Engineer: Which surface of the target does this antibody Fv cover? The target is a bacterial ATP-cone domain-containing protein.

Its sequence is: MQAKLVNKVVIKRNGHVVDWDSFRIQTAVFKAAINGKYKDKPLHANMIANNVTKVVEKVIAELSFEKIEIETIQNQVIKQLNDFDKDVARDFLAYKTKQNIEQRH

The starting Fv is: VH: QITLKESGPTLVKPTQTLTLTCSFSGFSLSKSGLAVGWIRQPPGKALEWLALIFASDETSHTTSLKTRLTISKDTSKNQVVLTMTNMDPVDTATYYCARGQLSRGHIDLTFDIWGQGTTVTVSS VL: ELVLTQPPSVSAAPGQKVTISCSGSSSNFRRGYVSWYQQLPGTAPKLLIYDNSKRPSGIPDRFSGSKSGTSATLGITGLQTGDEADYYCGTFDFRKFQVVFGGGTELTVL

Folding the sequences together gives this model.
């Protein structure tokens, strides 16, 4: 059971605390896949998103800490994507970088 | 103008296989995120989604009918075909095909254009 | 299994406002998006609302949608007798890549 995830919270870069929501990970990975290498294969993009999310959930659930910094989650996502598909990992990192630049304006 | 039209037999006998064709015009099933789906509606009852196919040939089916349904497409003819095996009187319904579009900003699929439907009766 | 629940019927007088609810049975619904379809008597369904609250071109703004947690709502203001129809909510189960419809709501305008 994912009981340990129920008690986890995420600390964002601005210090705000939000509840754990695996859907945020799943959506971000799906967008990286569907907007890049798998733009014509939505079910394959979904498979990558589901598999990466499941591994990240397992890794985070095994941590003793209840308060998880967003950077820890993002680094684990990148790690799992690199093991699974390096092109999606590159697109995921590029997407996050573009998002940060657009927010500065 | 975008249109879809369902065609096929209006009467089938129990145990027979139903084959329905969705012929569409005004778009090609070639753009990423576009899909065609099949939805049925028994007389006086609710809509029931059956299956969909993406431009990529990837498919999805409702779980309860997965073993009875096959969906395929012929892009050159602008057609999508649904096959449903082992028909039973409870499968009597109006069958619709519809164009689906996967949202770019969300993971969501909606049916924005529908055919007028074809009624299939399953009776001895 | 994701199930969408709607009231079987609602009614209101011409010119009034009505709301139609749609509630989901799973955590996937809380994270998902809702669409609404109108089915006039003897016709095919027509998309009214997508992405919880957006209207396709040609749908008047007296049709509105919202979603909060496990519930979504279709609002119709300035009711007309031509609004008598069945209304269906729909959602997409991202994990299964499947579409789910609610049981439908019959709107009567009297």

Analyst: It covers two helical stretches and the loop between them, where target F23, F30, P42 and L43 offer hydrophobic surface among polar and charged neighbours. Binder residues are labelled heavy or light and numbered sequentially along each chain. All structures and outcomes here are computed, with no experimental confirmation. Each variant builds on the best design so far, the template.

Engineer: What comes of heavy F54R and E58Q with light R31K?

Analyst: Predicted affinity is about the same, so the template stays. The Fv docks differently, however. In CDR-H2, heavy 54 trades target P42 and L43 for packing against F23 and a hydrogen bond to T27, while heavy 58 loses its bonds to the backbone of target L43 and H44. Light 31 moves from target D21 and F23 to P42. This says little about how the substitutions suit the original pose.

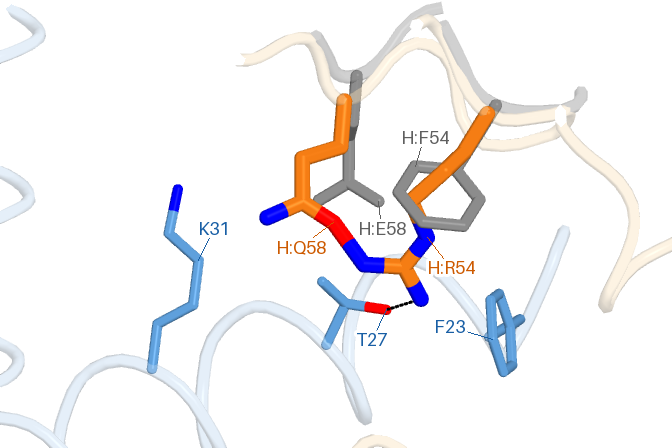
Heavy E58Q and F54R near target F23, T27 and K31, with the old binder overlaid on the new pose, old side chains gray, new ones orange and target residues blue. Throughout, dashed lines are the polar contacts of just the one model drawn; some don't hold up in repeat predictions, and the text doesn't count them.

Engineer: And heavy S56Y, in CDR-H2?

Analyst: It performs comparably in silico and is not kept. Serine only grazes target D40 and P42, whereas tyrosine lies against D40 and K41. There seems to be room for a ring, but little reward for it.

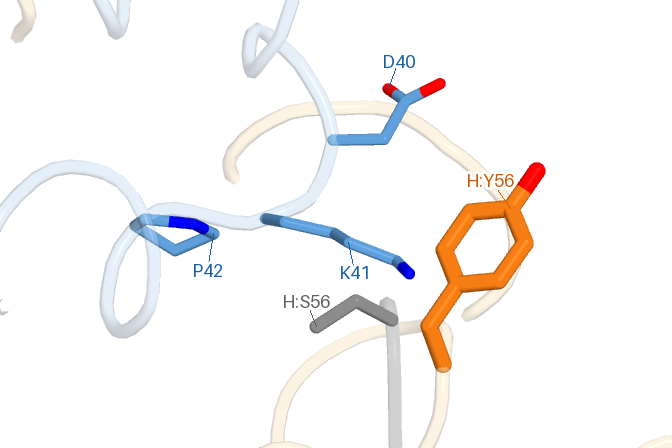
Heavy S56Y beside target D40, K41 and P42.

Engineer: How about heavy E58V with I107Y?

Analyst: That variant underperforms in silico. In the template, heavy E58 hydrogen-bonds to the backbone of target L43 and H44, and heavy I107 in CDR-H3 rests on target T27 and F30. Valine cannot make those bonds and tyrosine needs more space, but no reliable pose emerges, and either could be responsible.

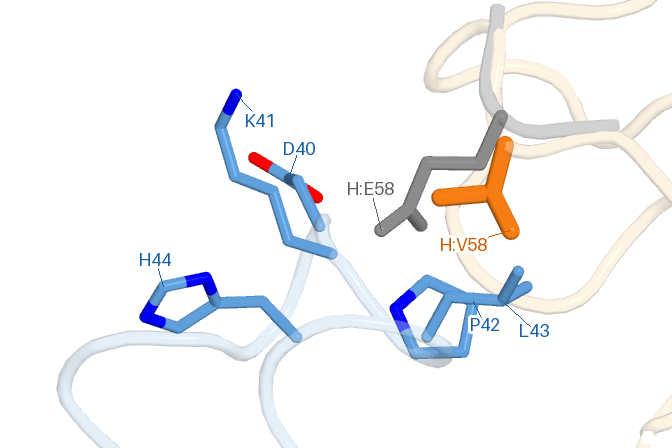
Heavy E58V overlaid on the template's pose, with target D40 through H44.

Engineer: What about heavy E58D with light R95K?

Analyst: The pair is predicted to weaken binding. Both charges are preserved, but the shorter aspartate may not reach the target backbone, and lysine may not reproduce the hydrogen bond from light R95, in CDR-L3, to target Q26. The variant's placement is uncertain, so both ideas are conjecture.

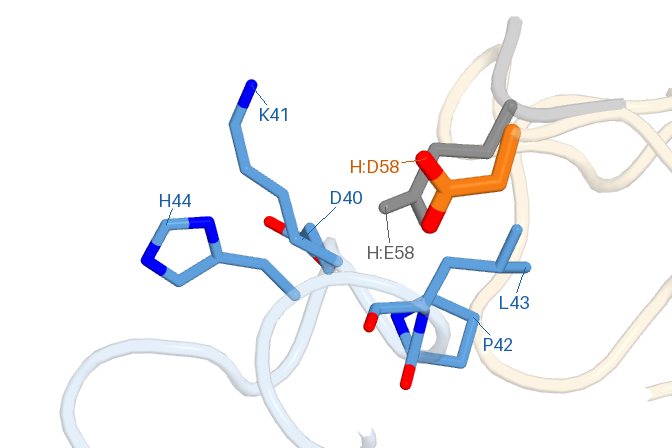
Heavy E58D superimposed on the template's pose, near target D40 through H44.

Engineer: What does heavy H106E do in CDR-H3?

Analyst: It makes a poorer predicted binder. The histidine has no consistent target contact, and the variant has no dependable pose, so the contacts leave this unexplained.

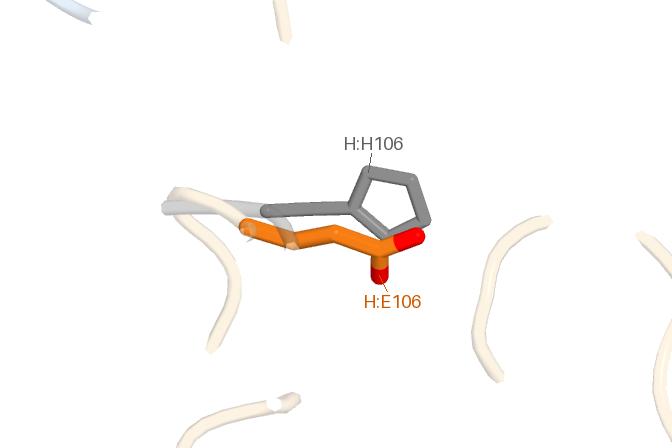
Heavy H106E on the template's pose, with no target residue near enough to draw.

Engineer: And light R31H, in CDR-L1?

Analyst: Predicted affinity is higher, and this becomes the template. Arginine forms a salt bridge with target D21 and leans on F23. Histidine keeps both partners, now hydrogen-bonding to D21. A compact polar ring may suit a spot where an acid adjoins an aromatic residue, and a full positive charge appears unnecessary.

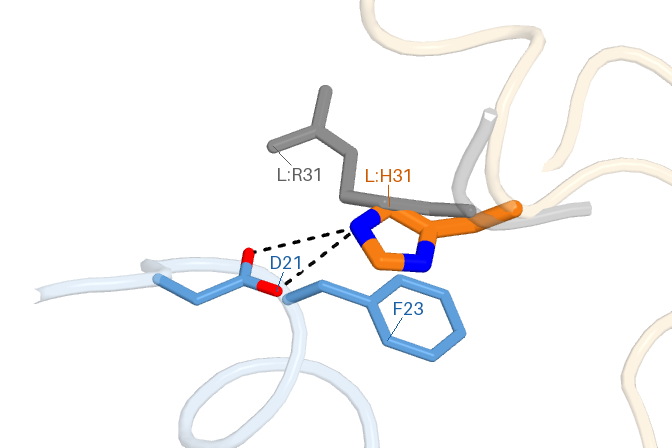
Light R31H with target D21 and F23.

Engineer: How do heavy S56D and G105Q fare together?

Analyst: The variant is less likely to bind, by the model. In the current template, heavy S56 hydrogen-bonds to the backbone of target D40, and heavy G105 just brushes target K31. An aspartate might repel target D40, but without a trustworthy pose or separate substitutions, the cause stays open.

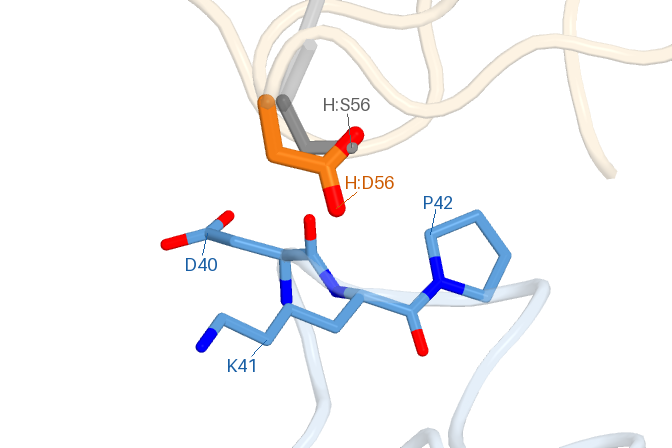
Heavy S56D near target D40, K41 and P42.

Engineer: What about heavy E58G with R104F?

Analyst: Predicted affinity is far lower. Heavy R104, in CDR-H3, hydrogen-bonds to the backbone of target I34 and K39, as heavy E58 does at target L43 and H44. Neither glycine nor phenylalanine has a side chain for that job. No clear pose emerges, and losing both anchors together is a plausible reason.

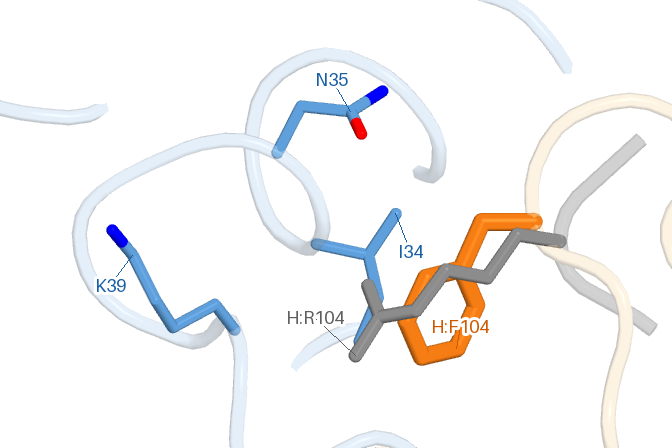
Heavy R104F with target I34, N35 and K39.

Engineer: And heavy S32A, G33D and R104V?

Analyst: Together they underperform in silico. In CDR-H1, heavy 32 exchanges hydrogen bonds to target D40 and the K39 backbone for simple packing against D40, while heavy 33 makes no lasting contact either way. Heavy V104 touches target I34 but lacks arginine's bonds to the backbone. The lost polar contacts may explain the decline, though no substitution is isolated.

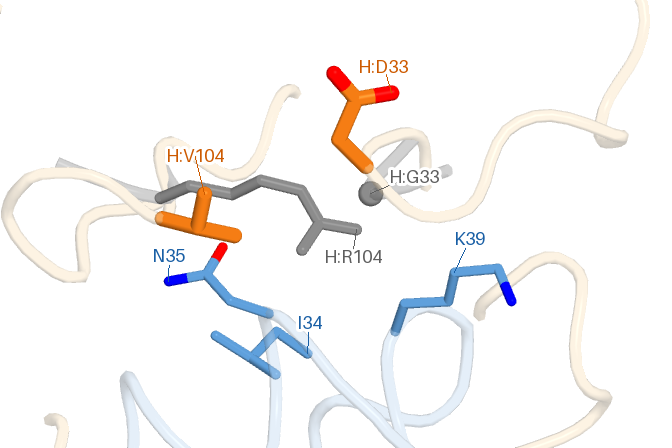
Heavy R104V and G33D, shown with target I34, N35 and K39.

Engineer: What happens with heavy S56V and light H31I?

Analyst: They are predicted to weaken binding. These nonpolar side chains cannot replace the hydrogen bonds from heavy S56 to the target D40 backbone or from light H31 to target D21. Either loss could matter, but the new pose is too uncertain to tell.

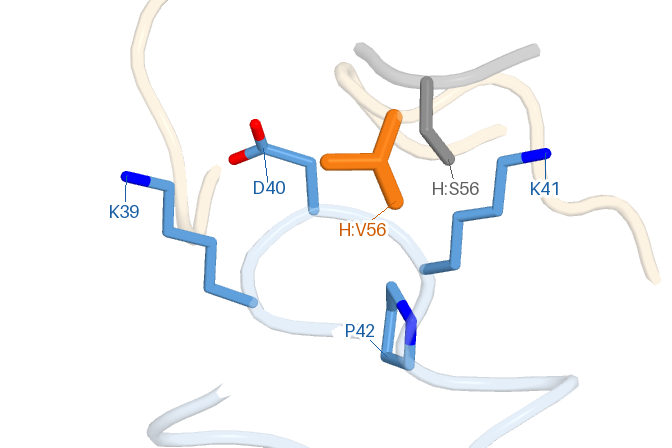
Heavy S56V placed on the template's pose, beside target K39 through P42.

Engineer: What about light R95K alone?

Analyst: Predicted affinity is essentially unchanged, and the template stays. In this template, light 95 hydrogen-bonds to target N46 and N50 through its own backbone. Lysine preserves that and adds packing against target Q26. This points toward heavy E58D as the trouble in the earlier pair, although the template has since changed.

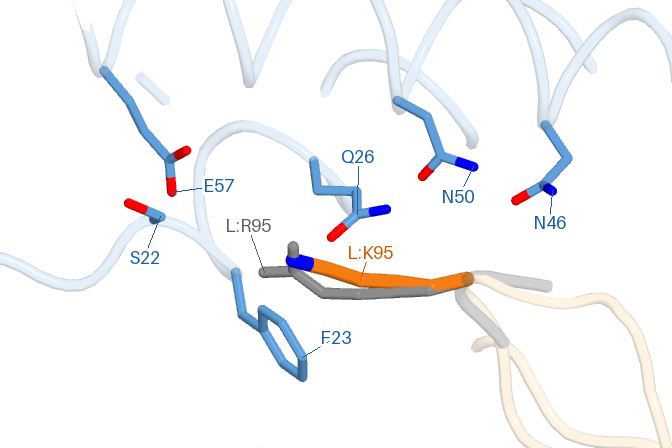
Light R95K among target residues including Q26, N46 and N50.

Engineer: And heavy S32G?

Analyst: It comes out level in silico and is not adopted. The hydrogen bonds to target K39 and D40 give way to glancing contact, which suggests that this serine contributes little overall.

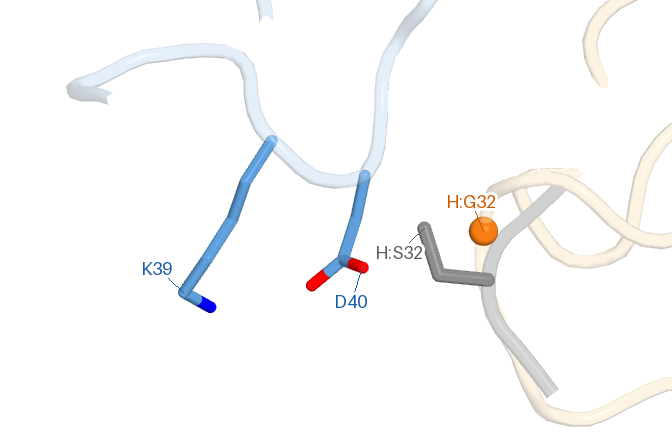
Heavy S32G beside target K39 and D40.

Engineer: How about light N52S, F94L and R95P?

Analyst: This variant outperforms the template in silico by a wide margin, and all three substitutions carry forward. In CDR-L3, light F94 contacts target F23 and Q26. Leucine keeps those, adds F30 and N46, and hydrogen-bonds to N46 through its backbone. Light P95 lies against target F23 and retains the backbone bond to N50. Light 52, in CDR-L2, has no stable contact before or after.

Elsewhere, light N28 gains packing with target F23, and heavy R104 with target I34. Leucine may fit the helical surface more closely while proline stiffens the loop, but the credit belongs to the group.

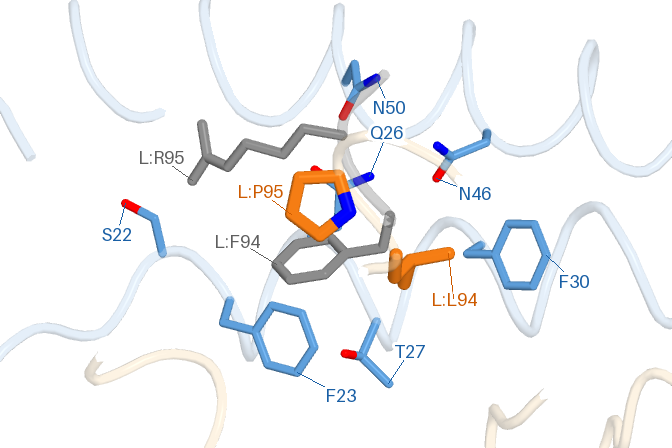
Light F94L and R95P with target residues including F23, Q26, F30, N46 and N50.

Engineer: What does light H31K do from there?

Analyst: It is an equivalent predicted binder, so histidine stays. Lysine keeps the contact with target F23, loses the bond to D21 and brings its positive charge near target R24. That this is tolerated cautions against treating the ring or its hydrogen bond as essential.

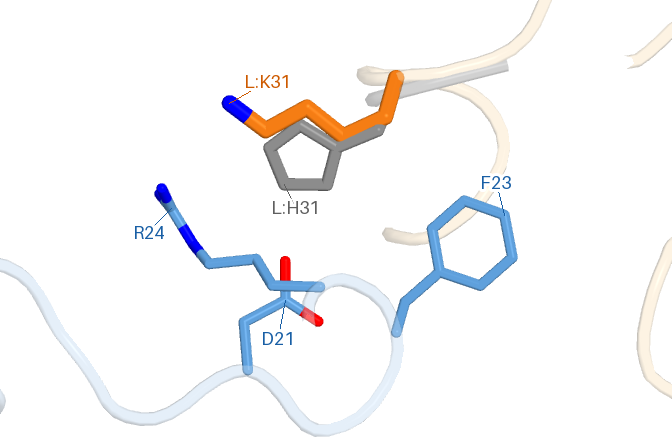
Light H31K near target D21, F23 and R24.

Engineer: And light H31W?

Analyst: Predicted affinity is lower. Tryptophan still hydrogen-bonds to target D21 and spreads across D21, F23 and R24, while heavy I107 gains target T27. However, heavy R104 loses its packing with target I34 and its bonds to the I34 and K39 backbone. The larger ring may shift the Fv, gaining local contact at the expense of a distant anchor.

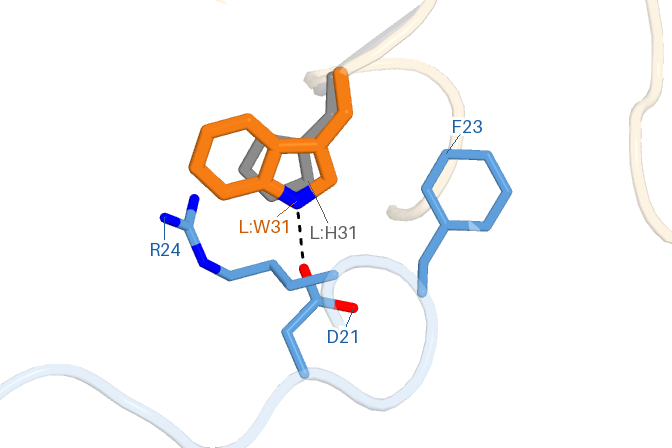
Light H31W with target D21, F23 and R24.

Engineer: What about heavy F54W?

Analyst: It is much less likely to bind, by the model. Either ring sits against target P42 and L43, but with tryptophan, heavy L102 loses target P42, and light L94 loses target Q26 and N46. The extra bulk seems to disturb how both chains seat themselves.

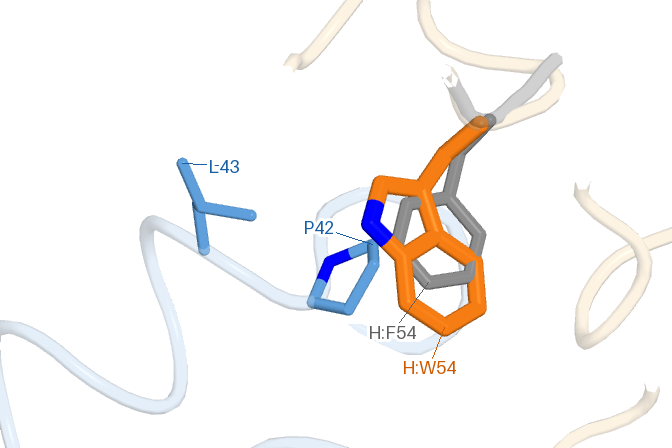
Heavy F54W beside target P42 and L43.

Engineer: How do heavy S32N and E58P do with light L94F?

Analyst: They give a far poorer predicted binder. Heavy N32 loses the bond to the target K39 backbone. Heavy P58 still touches target L43 but makes neither of glutamate's hydrogen bonds, and heavy F54 also loses L43. Light F94 gains target T27 while giving up N46. With several regions disturbed, no single substitution can be blamed.

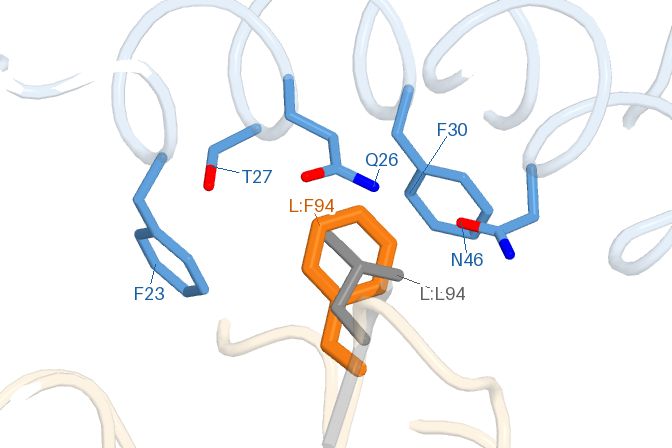
Light L94F with target F23, Q26, T27, F30 and N46.

Engineer: And heavy G105E with light Y33Q?

Analyst: The pair is predicted to strengthen binding, and both are kept. Heavy 105 hydrogen-bonds to target K31 through its backbone as either residue, and light 33, in CDR-L1, has no persistent contact in either form. Glutamate might benefit from the positive charge of target K31, but no salt bridge appears, and the contacts do not explain the gain.

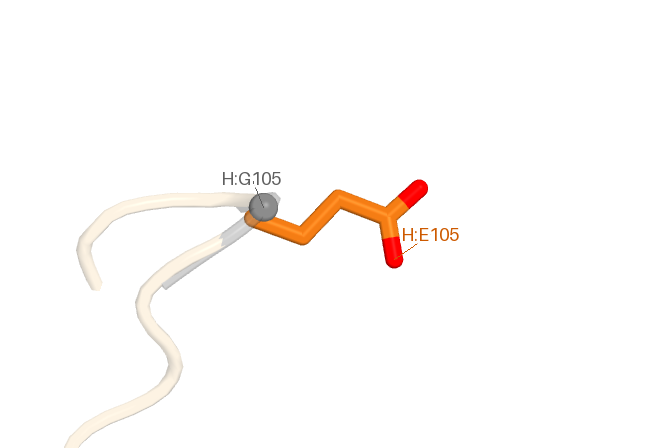
Heavy G105E, with no target residue close enough to show.

Engineer: Which design is best overall?

Analyst: That last variant, which far outperforms the start in silico. It carries heavy G105E and light R31H, Y33Q, N52S, F94L and R95P.

Its sequence is: VH: QITLKESGPTLVKPTQTLTLTCSFSGFSLSKSGLAVGWIRQPPGKALEWLALIFASDETSHTTSLKTRLTISKDTSKNQVVLTMTNMDPVDTATYYCARGQLSREHIDLTFDIWGQGTTVTVSS VL: ELVLTQPPSVSAAPGQKVTISCSGSSSNFRHGQVSWYQQLPGTAPKLLIYDSSKRPSGIPDRFSGSKSGTSATLGITGLQTGDEADYYCGTFDLPKFQVVFGGGTELTVL

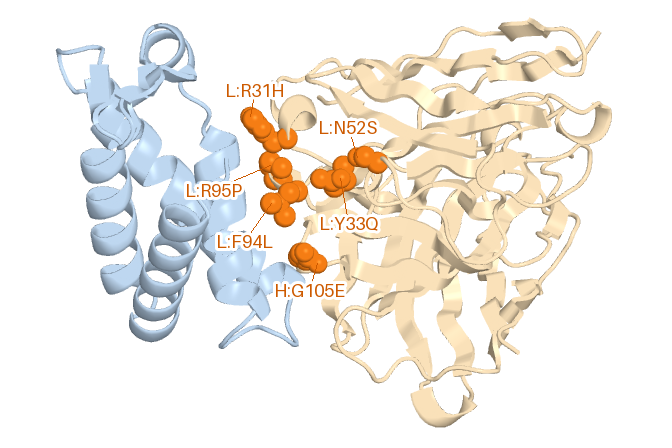
The whole final complex, with the target pale blue, the binder pale orange and side chains that differ from the start as orange spheres.

Engineer: So what does this target want from a binder?

Analyst: The predictions favor closely fitting hydrophobic side chains over two patches. Target F23 takes light L94 and P95, flanked by light N28 and H31, whose polar ring also reaches target D21. Target P42 takes heavy F54, heavy L102 and light F97, with the two phenylalanines also covering target L43. Between the patches, light L94, light F97 and heavy I107 meet target F30.

Around that core, they favor long polar side chains that bond to the target's backbone: glutamate at heavy 58 for target L43 and H44, and arginine at heavy 104 for target I34 and K39. Both are replaced only in combinations, but those all underperform in silico, except one that docks differently. Heavy E105 and light Q33 are favored as a pair.

There is some latitude, since heavy 32 accepts glycine, heavy 56 tyrosine and light 31 lysine. The clearest things to avoid are glutamate at heavy 106 and tryptophan at heavy 54 or light 31, where a larger ring keeps its own contacts but is predicted to cost others across the interface.